The target was a LytTr family transcriptional regulator from Cytophagales, or possibly one domain of it. The site lay mostly on its β-strands, where aromatic and aliphatic side chains sat among charged ones, and included a tryptophan from a loop. The binder was an antibody Fv.

Target sequence: MRATVVTHPLSKGHVEKLAGQFSMSDLTLPFWGCRKKMPMHRIVRLEGEGNYTLFHFSDGSQLIVSLTLKKMESRLSPKVFARLHKKNIINLLYLDSVHPSQQQLSVSLINGDRVEVSRRKASRFIKHLKGFQQELSMLNTVEPVS

Starting Fv: VH: QVQLQESGPGLVKPSETLSLTCTVSGFSISDYYLHWVRQAPGKGLEWLGVILMDGNTKYNTPFTSRLTISVDTSKNQFSLKLSSVTAADTAVYYCARTGLSLDFHWGQGTLVTVSS VL: EIVLTQSPDFQSVTPKEKVTITCRASQSVGILLHWYQQKPDQSPKLLIKHTSRSLSGIPSRFSGSGSGTDFTLTINSLEAEDAATYYCQQIHSFPVTFGQGTKLEIK

Predicted starting complex, target first:
């Protein structure tokens, strides 16, 4: 089985425009006695580690916060962010491809990360992705990609 | 490529001020937390302090009265001043940065000897 | 201030053996603990971040585990080049603190 779903890479300006259309407001996060304001659309992936969440951003930088992945999930746009695994949430705007396998579905992100989709979440993820792709096509803002 | 390089006098007299500069390349210092750490010969690592992205400083307790950390964003440099030094301040001094994932990137270190 | 106590202070080890170094924190640091290797006249080299997260360019024989107050660095199948001093570091709270170090030598 070789079904691959390809999401075209988006320019920075195109991602920012889509962020407005998906109601992705900035996050304000606690960090080392400060508050960091972070654009939600720059998040590629969130990774849970115990009571901590590691953010992976589009510029390759990272942020660690002492909030669980579950608490972070409730603060994210549910149309754009998909929980694939107990330890991983991805931003569908950065999805590159979906890889079926004999054992377990996985995805590749534009930043090169590969993330497994748990068997329990596979059906929901595919439904979510189809709805997201339909919404992208209707917005007429998706840039053709090579 | 991320690089940090310490510079300053290798010899400082007792009671004077130790002054070091960290010159960085490959990143903007305004985007990072900037630390100083030292290591006396044959001893362990001792964190001196940090300047945060908002300009606030945190100093290790023994140094709160003697230590100043400052930045010069136009030169992409940050500095250490440690006043009233004694022989106990003889050490290799490291500058370092952390981003928001809190992992240190270290300079090469510079030995400062406090001797009359 | 969070005190980190490493064990042992010193160990002489035969190549290919498994080495375990522990770090105990005086209060919880969550997962915000790093491990470093330092060879003479060199800067500390980060081996493991956030307790157990592997880093590109670090041999897979290095691993970390633990949480809260009890942490372990493990070197599976020690190699001669691993002779060094090892430090744990907590970055949970100011002041940032280090363990006292563990010196490993090769027999």
């Amino acid at each position: 089985m070789r079904a691959t779903v390809v999401t075209h890479p988006l320019s920075k300006g195109h991602v920012e425009k889509l962020a407005g259309q998906f109601s992705m407001s900035d996050l304000t996060l606690p960090f080392w006695g400060c508050r960091k304001k972070m654009p939600m659309h720059r998040i590629v992936r969130l990774e849970g580690e115990g009571n901590y969440t590691l953010f992976h951003f589009s510029d390759g930088s990272q942020l660690i916060v002492s909030l669980t992945l579950k608490k972070m999930e409730s603060r994210l746009s549910p149309k754009v962010f998909a929980r694939l695994h107990k330890k991983n949430i991805i931003n569908l705007l950065y999805l590159d491809s979906v890889h079926p396998s004999q054992q377990q579905l996985s995805v590749s992100l534009i930043n090169g990360d590969r993330v497994e989709v748990s068997r329990r979440k596979a059906s929901r993820f595919i439904k979510h992705l189809k709805g997201f792709q339909q919404e992208l096509s209707m917005l007429n803002t998706v840039e053709p990609v090579s | 490529q991320v690089q940090l390089q310490e510079s300053g006098p290798g010899l400082v007299k007792p009671s004077e001020t130790l002054s070091l500069t960290c010159t960085v390349s490959g990143f903007s210092i305004s985007d990072y937390y900037l630390h100083w750490v030292r290591q006396a010969p044959g001893k362990g690592l001792e964190w001196l302090g940090v300047i945060l992205m908002d300009g606030n400083t945190k100093y290790n307790t023994p140094f709160t009265s003697r230590l100043t950390i400052s930045v010069d964003t136009s030169k992409n440099q940050f500095s250490l001043k440690l006043s009233s030094v004694t022989a106990a301040d003889t050490a290799v001094y490291y500058c370092a940065r952390t981003g928001l994932s809190l992992d240190f990137h270290w300079g090469q270190g510079t030995l400062v000897t406090v001797s009359s | 201030e969070i005190v980190l106590t490493q064990s042992p202070d010193f160990q002489s080890v035969t190549p290919k053996e498994k080495v375990t170094i522990t770090c105990r924190a005086s209060q919880s640091v969550g997962i915000l603990l790093h491990w470093y290797q330092q060879k003479p006249d060199q800067s500390p080299k980060l081996l493991i971040k956030h307790t157990s997260r592997s880093l590109s360019g670090i041999p897979s024989r290095f691993s970390g585990s633990g949480s809260g107050t009890d942490f372990t660095l493990t070197i599976n199948s020690l190699e001669a080049e691993d002779a060094a001093t090892y430090y744990c570091q907590q970055i949970h709270s100011f002041p940032v603190t280090f363990g006292q170090g563990t010196k490993l030598e090769i027999k």

All structures and outcomes here came from computation, and none was measured in an experiment. Numbering runs sequentially along each chain shown, without an antibody numbering scheme.

In the starting model, heavy-chain CDR-H3 lay against target Phe31, Trp32 and the Gln62 to Ile64 strand. The light chain also reached Trp32 and Ile64, covered target Tyr52, and formed a salt bridge from its Arg53 to target Glu47. Each mutant was made from, and compared with, the best design so far, called the template.

## Mutant 1: heavy-chain Leu100Ile

Given heavy-chain Leu100Ile, the Fv was predicted to bind far worse. In CDR-H3, Leu100 had rested against target Phe31, Lys36 and Leu63, with a main-chain hydrogen bond to the backbone of Ile64. The mutant could not be placed reliably, so its contacts were unknown. Isoleucine branches at the β-carbon, which may have crowded that backbone pairing. Leucine stayed.

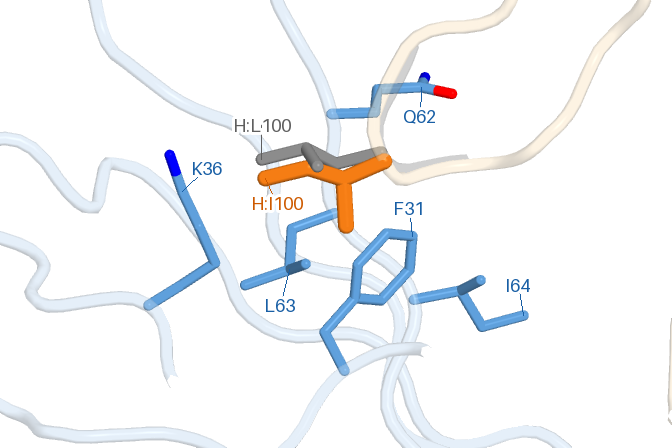
Heavy-chain Leu100Ile laid onto the template's pose, with the old side chain gray, the new one orange, and target Phe31, Lys36, Gln62, Leu63 and Ile64 blue. The close-ups each come from a single predicted structure, whose polar contacts are dashed; only those that persist from model to model count as bonds in the text.

## Mutant 2: heavy-chain Leu100His + light-chain Ile91Leu

For heavy-chain Leu100His + light-chain Ile91Leu, the computed verdict was weaker binding. His100 kept leucine's contacts, including the backbone bond to target Ile64. In CDR-L3, Leu91 preserved the main-chain hydrogen bond to target Trp32 and added packing against it. These contacts did not explain the decline, and the pair was not adopted.

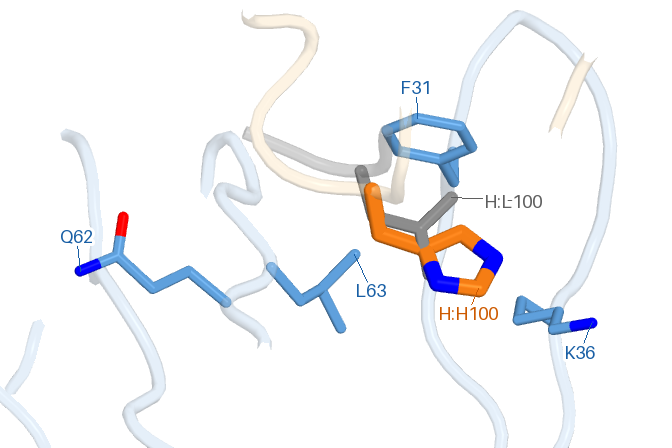
Heavy-chain Leu100His beside target Phe31, Lys36, Gln62 and Leu63.

## Mutant 3: heavy-chain Tyr33His

Heavy-chain Tyr33His was predicted to benefit binding relative to the template. The CDR-H1 tyrosine had lain against target Phe31 and Trp32. Histidine kept both contacts, reached Cys34 and hydrogen-bonded to the backbone of Phe31. Nearby, heavy-chain Leu52 gained contact with target Cys34, and heavy-chain Met53 with Phe31 and Cys34.

The smaller ring probably put a polar nitrogen within reach of the target's main chain while letting CDR-H2 settle closer. This mutant became the template.

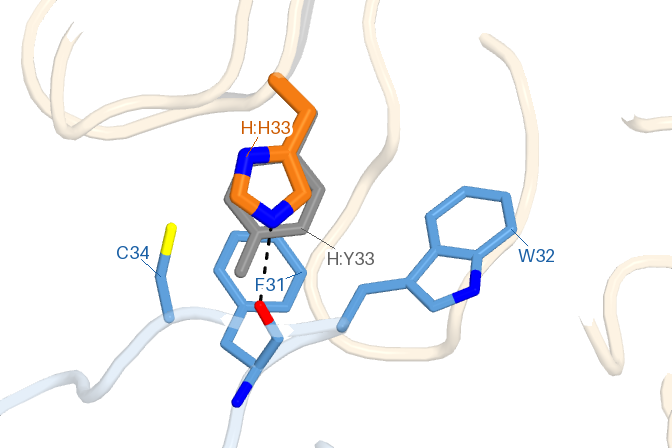
Heavy-chain Tyr33His with target Phe31, Trp32 and Cys34, the earlier binder laid onto the new pose.

## Mutant 4: light-chain Ile31Phe

In the modelled complex, light-chain Ile31Phe was an affinity-reducing change. Ile31 in CDR-L1 had touched target Glu49 and Tyr52. Phenylalanine added Ile64, and light-chain His92 also met Tyr52. However, light-chain Arg53 lost its packing against target Leu54, as did light-chain Ile91 against Trp32. Making room for the ring may have shifted the light chain at a net cost. The template kept isoleucine.

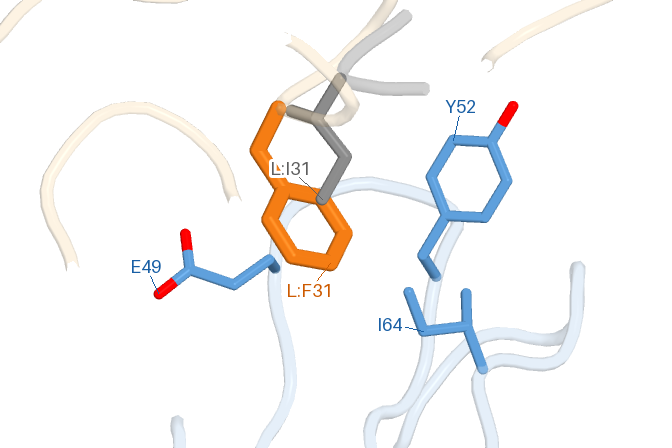
Light-chain Ile31Phe near target Glu49, Tyr52 and Ile64.

## Mutant 5: heavy-chain Leu52Phe + light-chain Val96Trp

With heavy-chain Leu52Phe + light-chain Val96Trp, the Fv was expected to bind much more weakly. Leu52 in CDR-H2 had contacted target Cys34, and Val96 in CDR-L3 had contacted target Trp32. No trustworthy arrangement of the mutant complex emerged. Two larger aromatics could have overfilled the space around these target residues, although neither could be blamed individually. Both were dropped.

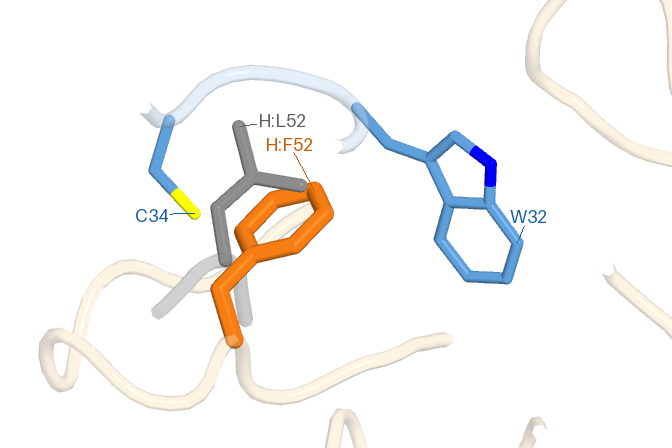
Heavy-chain Leu52Phe with target Trp32 and Cys34.

## Mutant 6: heavy-chain His33Val

The verdict on heavy-chain His33Val was that predicted binding worsened. Valine still touched target Phe31 and Trp32, but lacked histidine's hydrogen bond to the Phe31 backbone. Neither it nor heavy-chain Leu52 reached target Cys34. Tyrosine had lacked the same interactions, which suggested that histidine's reach and polarity mattered beyond simply being smaller. His33 was retained.

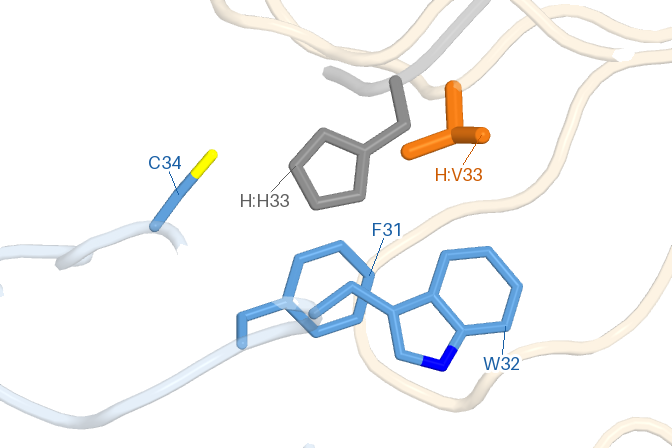
Heavy-chain His33Val beside target Phe31, Trp32 and Cys34.

## Mutant 7: heavy-chain Leu100His

Heavy-chain Leu100His alone was computed to be about neutral for binding. Like leucine, histidine lay against target Phe31, Lys36 and Leu63 and paired with the Ile64 backbone, although neighbouring heavy-chain Ser101 lost its main-chain bond to target Gln62. Leucine and histidine both branch beyond the β-carbon, perhaps explaining why either fitted where isoleucine apparently did not. With no clear gain, the template was unchanged.

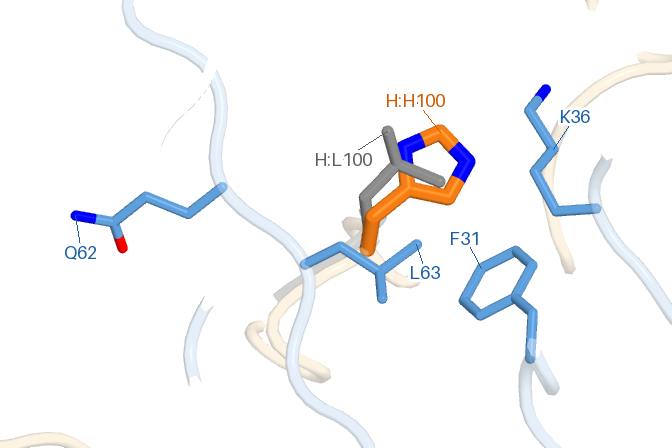
Heavy-chain Leu100His among target Phe31, Lys36, Gln62 and Leu63.

## Mutant 8: heavy-chain Gly99Ile

Heavy-chain Gly99Ile was modelled as an affinity-enhancing change. This CDR-H3 position only grazed target Phe31 with either residue, so direct contacts did not account for the gain. Glycine allows many backbone conformations, and replacing it may have steadied the loop carrying heavy-chain residues 100 to 102. Ile99 joined His33 in the template.

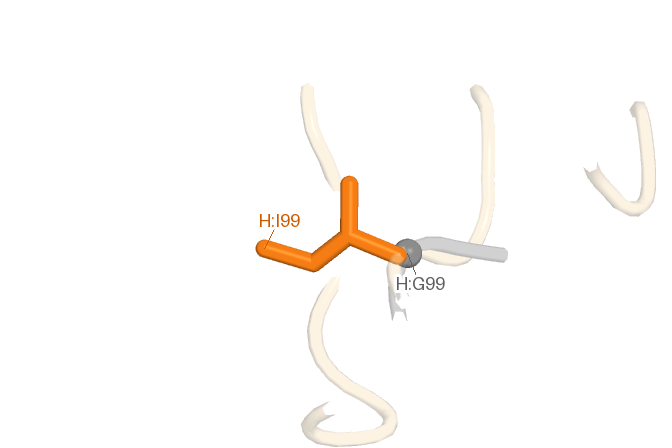
Heavy-chain Gly99Ile, with no target residue near enough to be drawn.

## Mutant 9: light-chain Ile31Tyr

Given light-chain Ile31Tyr, the Fv was predicted to bind far less well. Isoleucine had contacted both target Glu49 and Tyr52, whereas tyrosine kept only Glu49. Together with the phenylalanine result, this suggested that a long, flat ring fitted this spot less well than a compact aliphatic group. Ile31 again stayed.

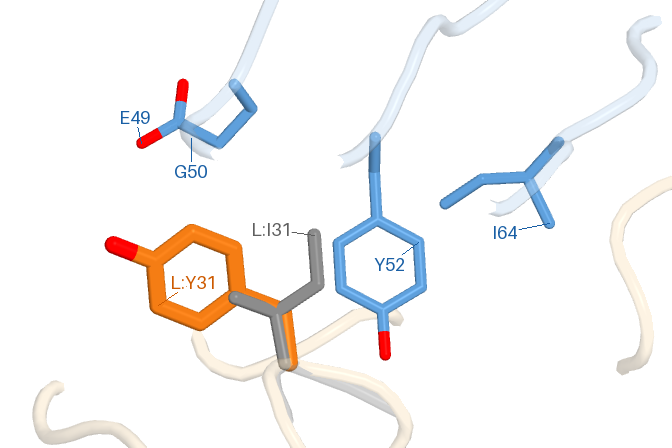
Light-chain Ile31Tyr with target Glu49, Gly50, Tyr52 and Ile64.

## Mutant 10: heavy-chain Asp31Gly + light-chain Ile91Phe

For heavy-chain Asp31Gly + light-chain Ile91Phe, the computed verdict was a large loss of binding. Asp31 in CDR-H1 had made a main-chain hydrogen bond to target Lys36, while glycine only brushed Lys36 and Phe31. Phe91 kept isoleucine's interactions with target Trp32 and extended to Ile64.

Elsewhere, heavy-chain His33 gained a bond to the target's Trp32 backbone, and light-chain Ile31 reached Ile64. Heavy-chain Leu100, however, lost both its contact with target Leu63 and its backbone pairing with Ile64. Loosening CDR-H3 from that strand plausibly outweighed the gains, but either mutation could have caused it. Neither was kept.

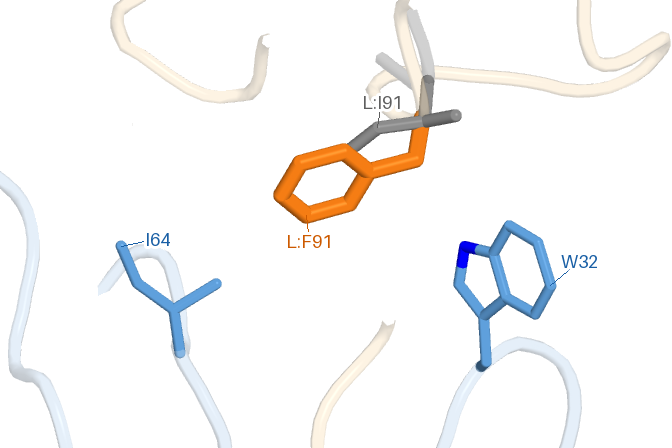
Light-chain Ile91Phe beside target Trp32 and Ile64.

## Mutant 11: heavy-chain Leu102Phe

Heavy-chain Leu102Phe was predicted to be strongly detrimental to binding. At this CDR-H3 position, both residues touched target Phe31, Trp32 and Ile64, so the ring found no new partner. Light-chain Ile91 lost its backbone hydrogen bond to Trp32, while light-chain Arg53 gained a salt bridge to target Glu49. The extra bulk probably disturbed a hydrophobic cluster that leucine already filled. Leu102 remained.

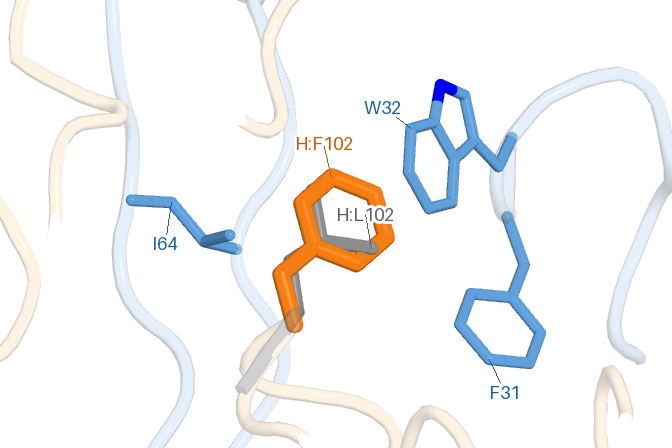
Heavy-chain Leu102Phe among target Phe31, Trp32 and Ile64.

## Mutant 12: heavy-chain Leu100His + light-chain Ile91Leu

On this template, heavy-chain Leu100His + light-chain Ile91Leu enhanced the modelled affinity. His100 gave up a contact that leucine had by then made with target Met38, but kept Phe31, Lys36, Leu63 and the Ile64 backbone bond. Leu91 engaged target Trp32 as isoleucine had. Heavy-chain Asp31 exchanged its main-chain bond to target Lys36 for a salt bridge, a possible source of the gain.

The same pair had been unfavorable before heavy-chain His33 and Ile99 were present, so its effect depended on the background. His100 alone had been tested only without Ile99, which left the credit unresolved. Both mutations entered the template.

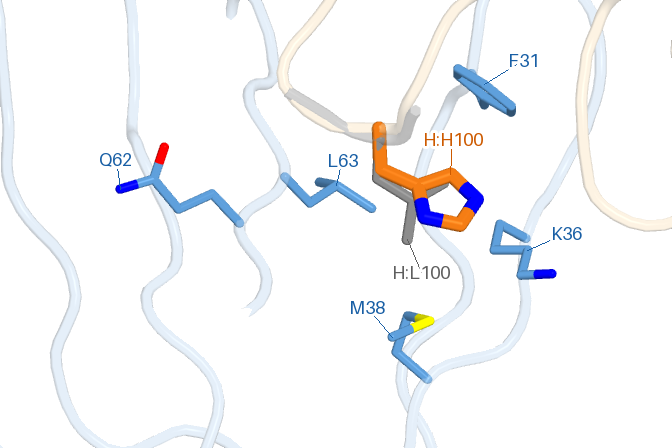
Heavy-chain Leu100His with target Phe31, Lys36, Met38, Gln62 and Leu63.

## Mutant 13: light-chain Val96Asp

With light-chain Val96Asp, the Fv was expected to bind far worse. Valine made only glancing contact with target Trp32 in this template, yet the mutant yielded no dependable binding geometry. Position 96 typically lies near the junction of the two variable domains, where burying a carboxylate without a partner would likely be costly. Valine was kept.

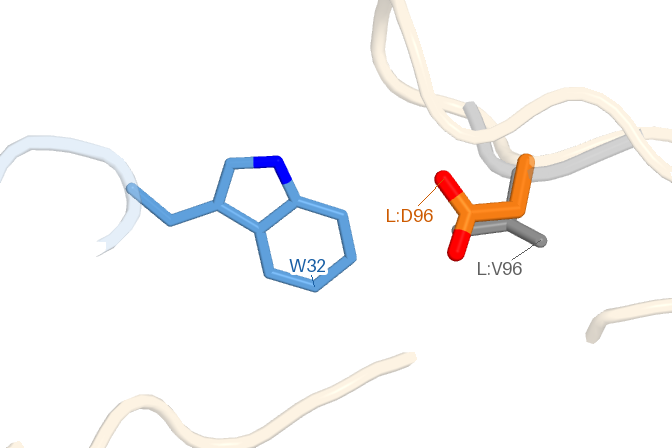
Light-chain Val96Asp laid onto the template's pose, near target Trp32.

## Mutant 14: heavy-chain Ile99Gly + light-chain Gly30Ser

The verdict on heavy-chain Ile99Gly + light-chain Gly30Ser was poorer predicted binding. In CDR-L1, Ser30 pressed against target Tyr52, which glycine had scarcely reached. Light-chain His92 gained packing and a hydrogen bond there, while light-chain Ile31 lost its contact. On the heavy chain, Asp31 lost its salt bridge to target Lys36, and Ser101 its backbone bond to target Gln62.

This fitted the idea that Ile99 steadied CDR-H3, though the serine's effect could not be separated. The template stood.

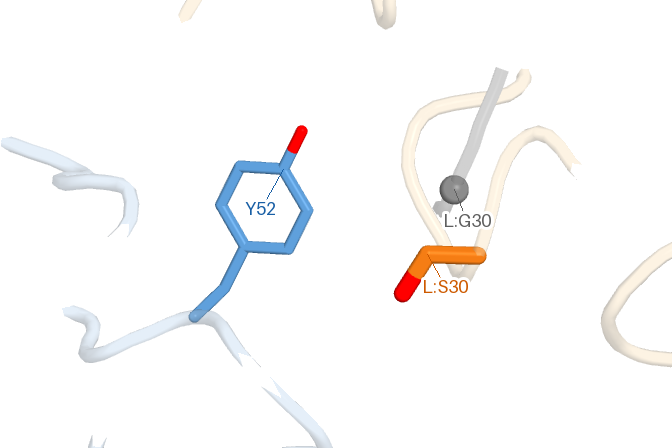
Light-chain Gly30Ser beside target Tyr52.

## The best design and what the target favored

Mutant 12 was the best overall, with far better predicted binding than the start and a confidently modelled interface. It carried heavy-chain Tyr33His + Gly99Ile + Leu100His and light-chain Ile91Leu.

Final Fv: VH: QVQLQESGPGLVKPSETLSLTCTVSGFSISDYHLHWVRQAPGKGLEWLGVILMDGNTKYNTPFTSRLTISVDTSKNQFSLKLSSVTAADTAVYYCARTIHSLDFHWGQGTLVTVSS VL: EIVLTQSPDFQSVTPKEKVTITCRASQSVGILLHWYQQKPDQSPKLLIKHTSRSLSGIPSRFSGSGSGTDFTLTINSLEAEDAATYYCQQLHSFPVTFGQGTKLEIK

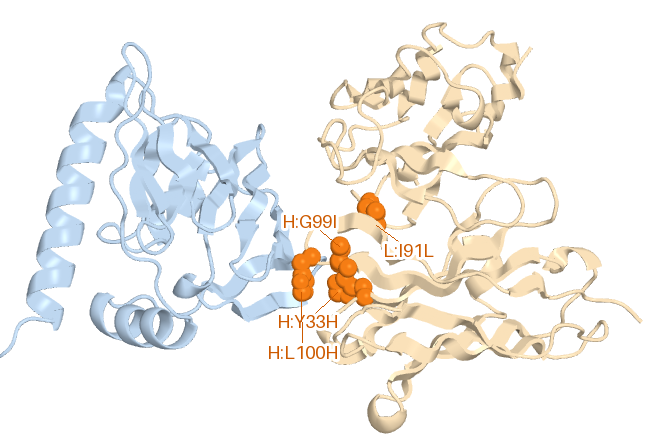
The whole final complex, with the target pale blue, the binder pale orange, and side chains that differ from the start as orange spheres.

The predictions favored a close fit around target Phe31, Trp32 and Ile64. On the heavy chain, that meant histidine at 33 for packing and a bond to the target backbone, leucine at 102, and isoleucine over glycine at 99. Position 100 accepted leucine or histidine while its backbone paired with Ile64, and histidine did best alongside light-chain Leu91 once His33 and Ile99 were present.

On the light chain, aliphatic residues were favored at 31, 91 and 96. Salt bridges from heavy-chain Asp31 to target Lys36 and light-chain Arg53 to target Glu47 completed the interface, although neither was tested alone.

The predictions disfavored isoleucine at heavy-chain 100, phenylalanine at heavy-chain 102, aromatics at light-chain 31 and aspartate at light-chain 96. Aromatics at heavy-chain 52 and light-chain 91 and 96 also fared badly, but were tried only in double mutants. Added contacts tended not to pay when existing backbone hydrogen bonds were lost.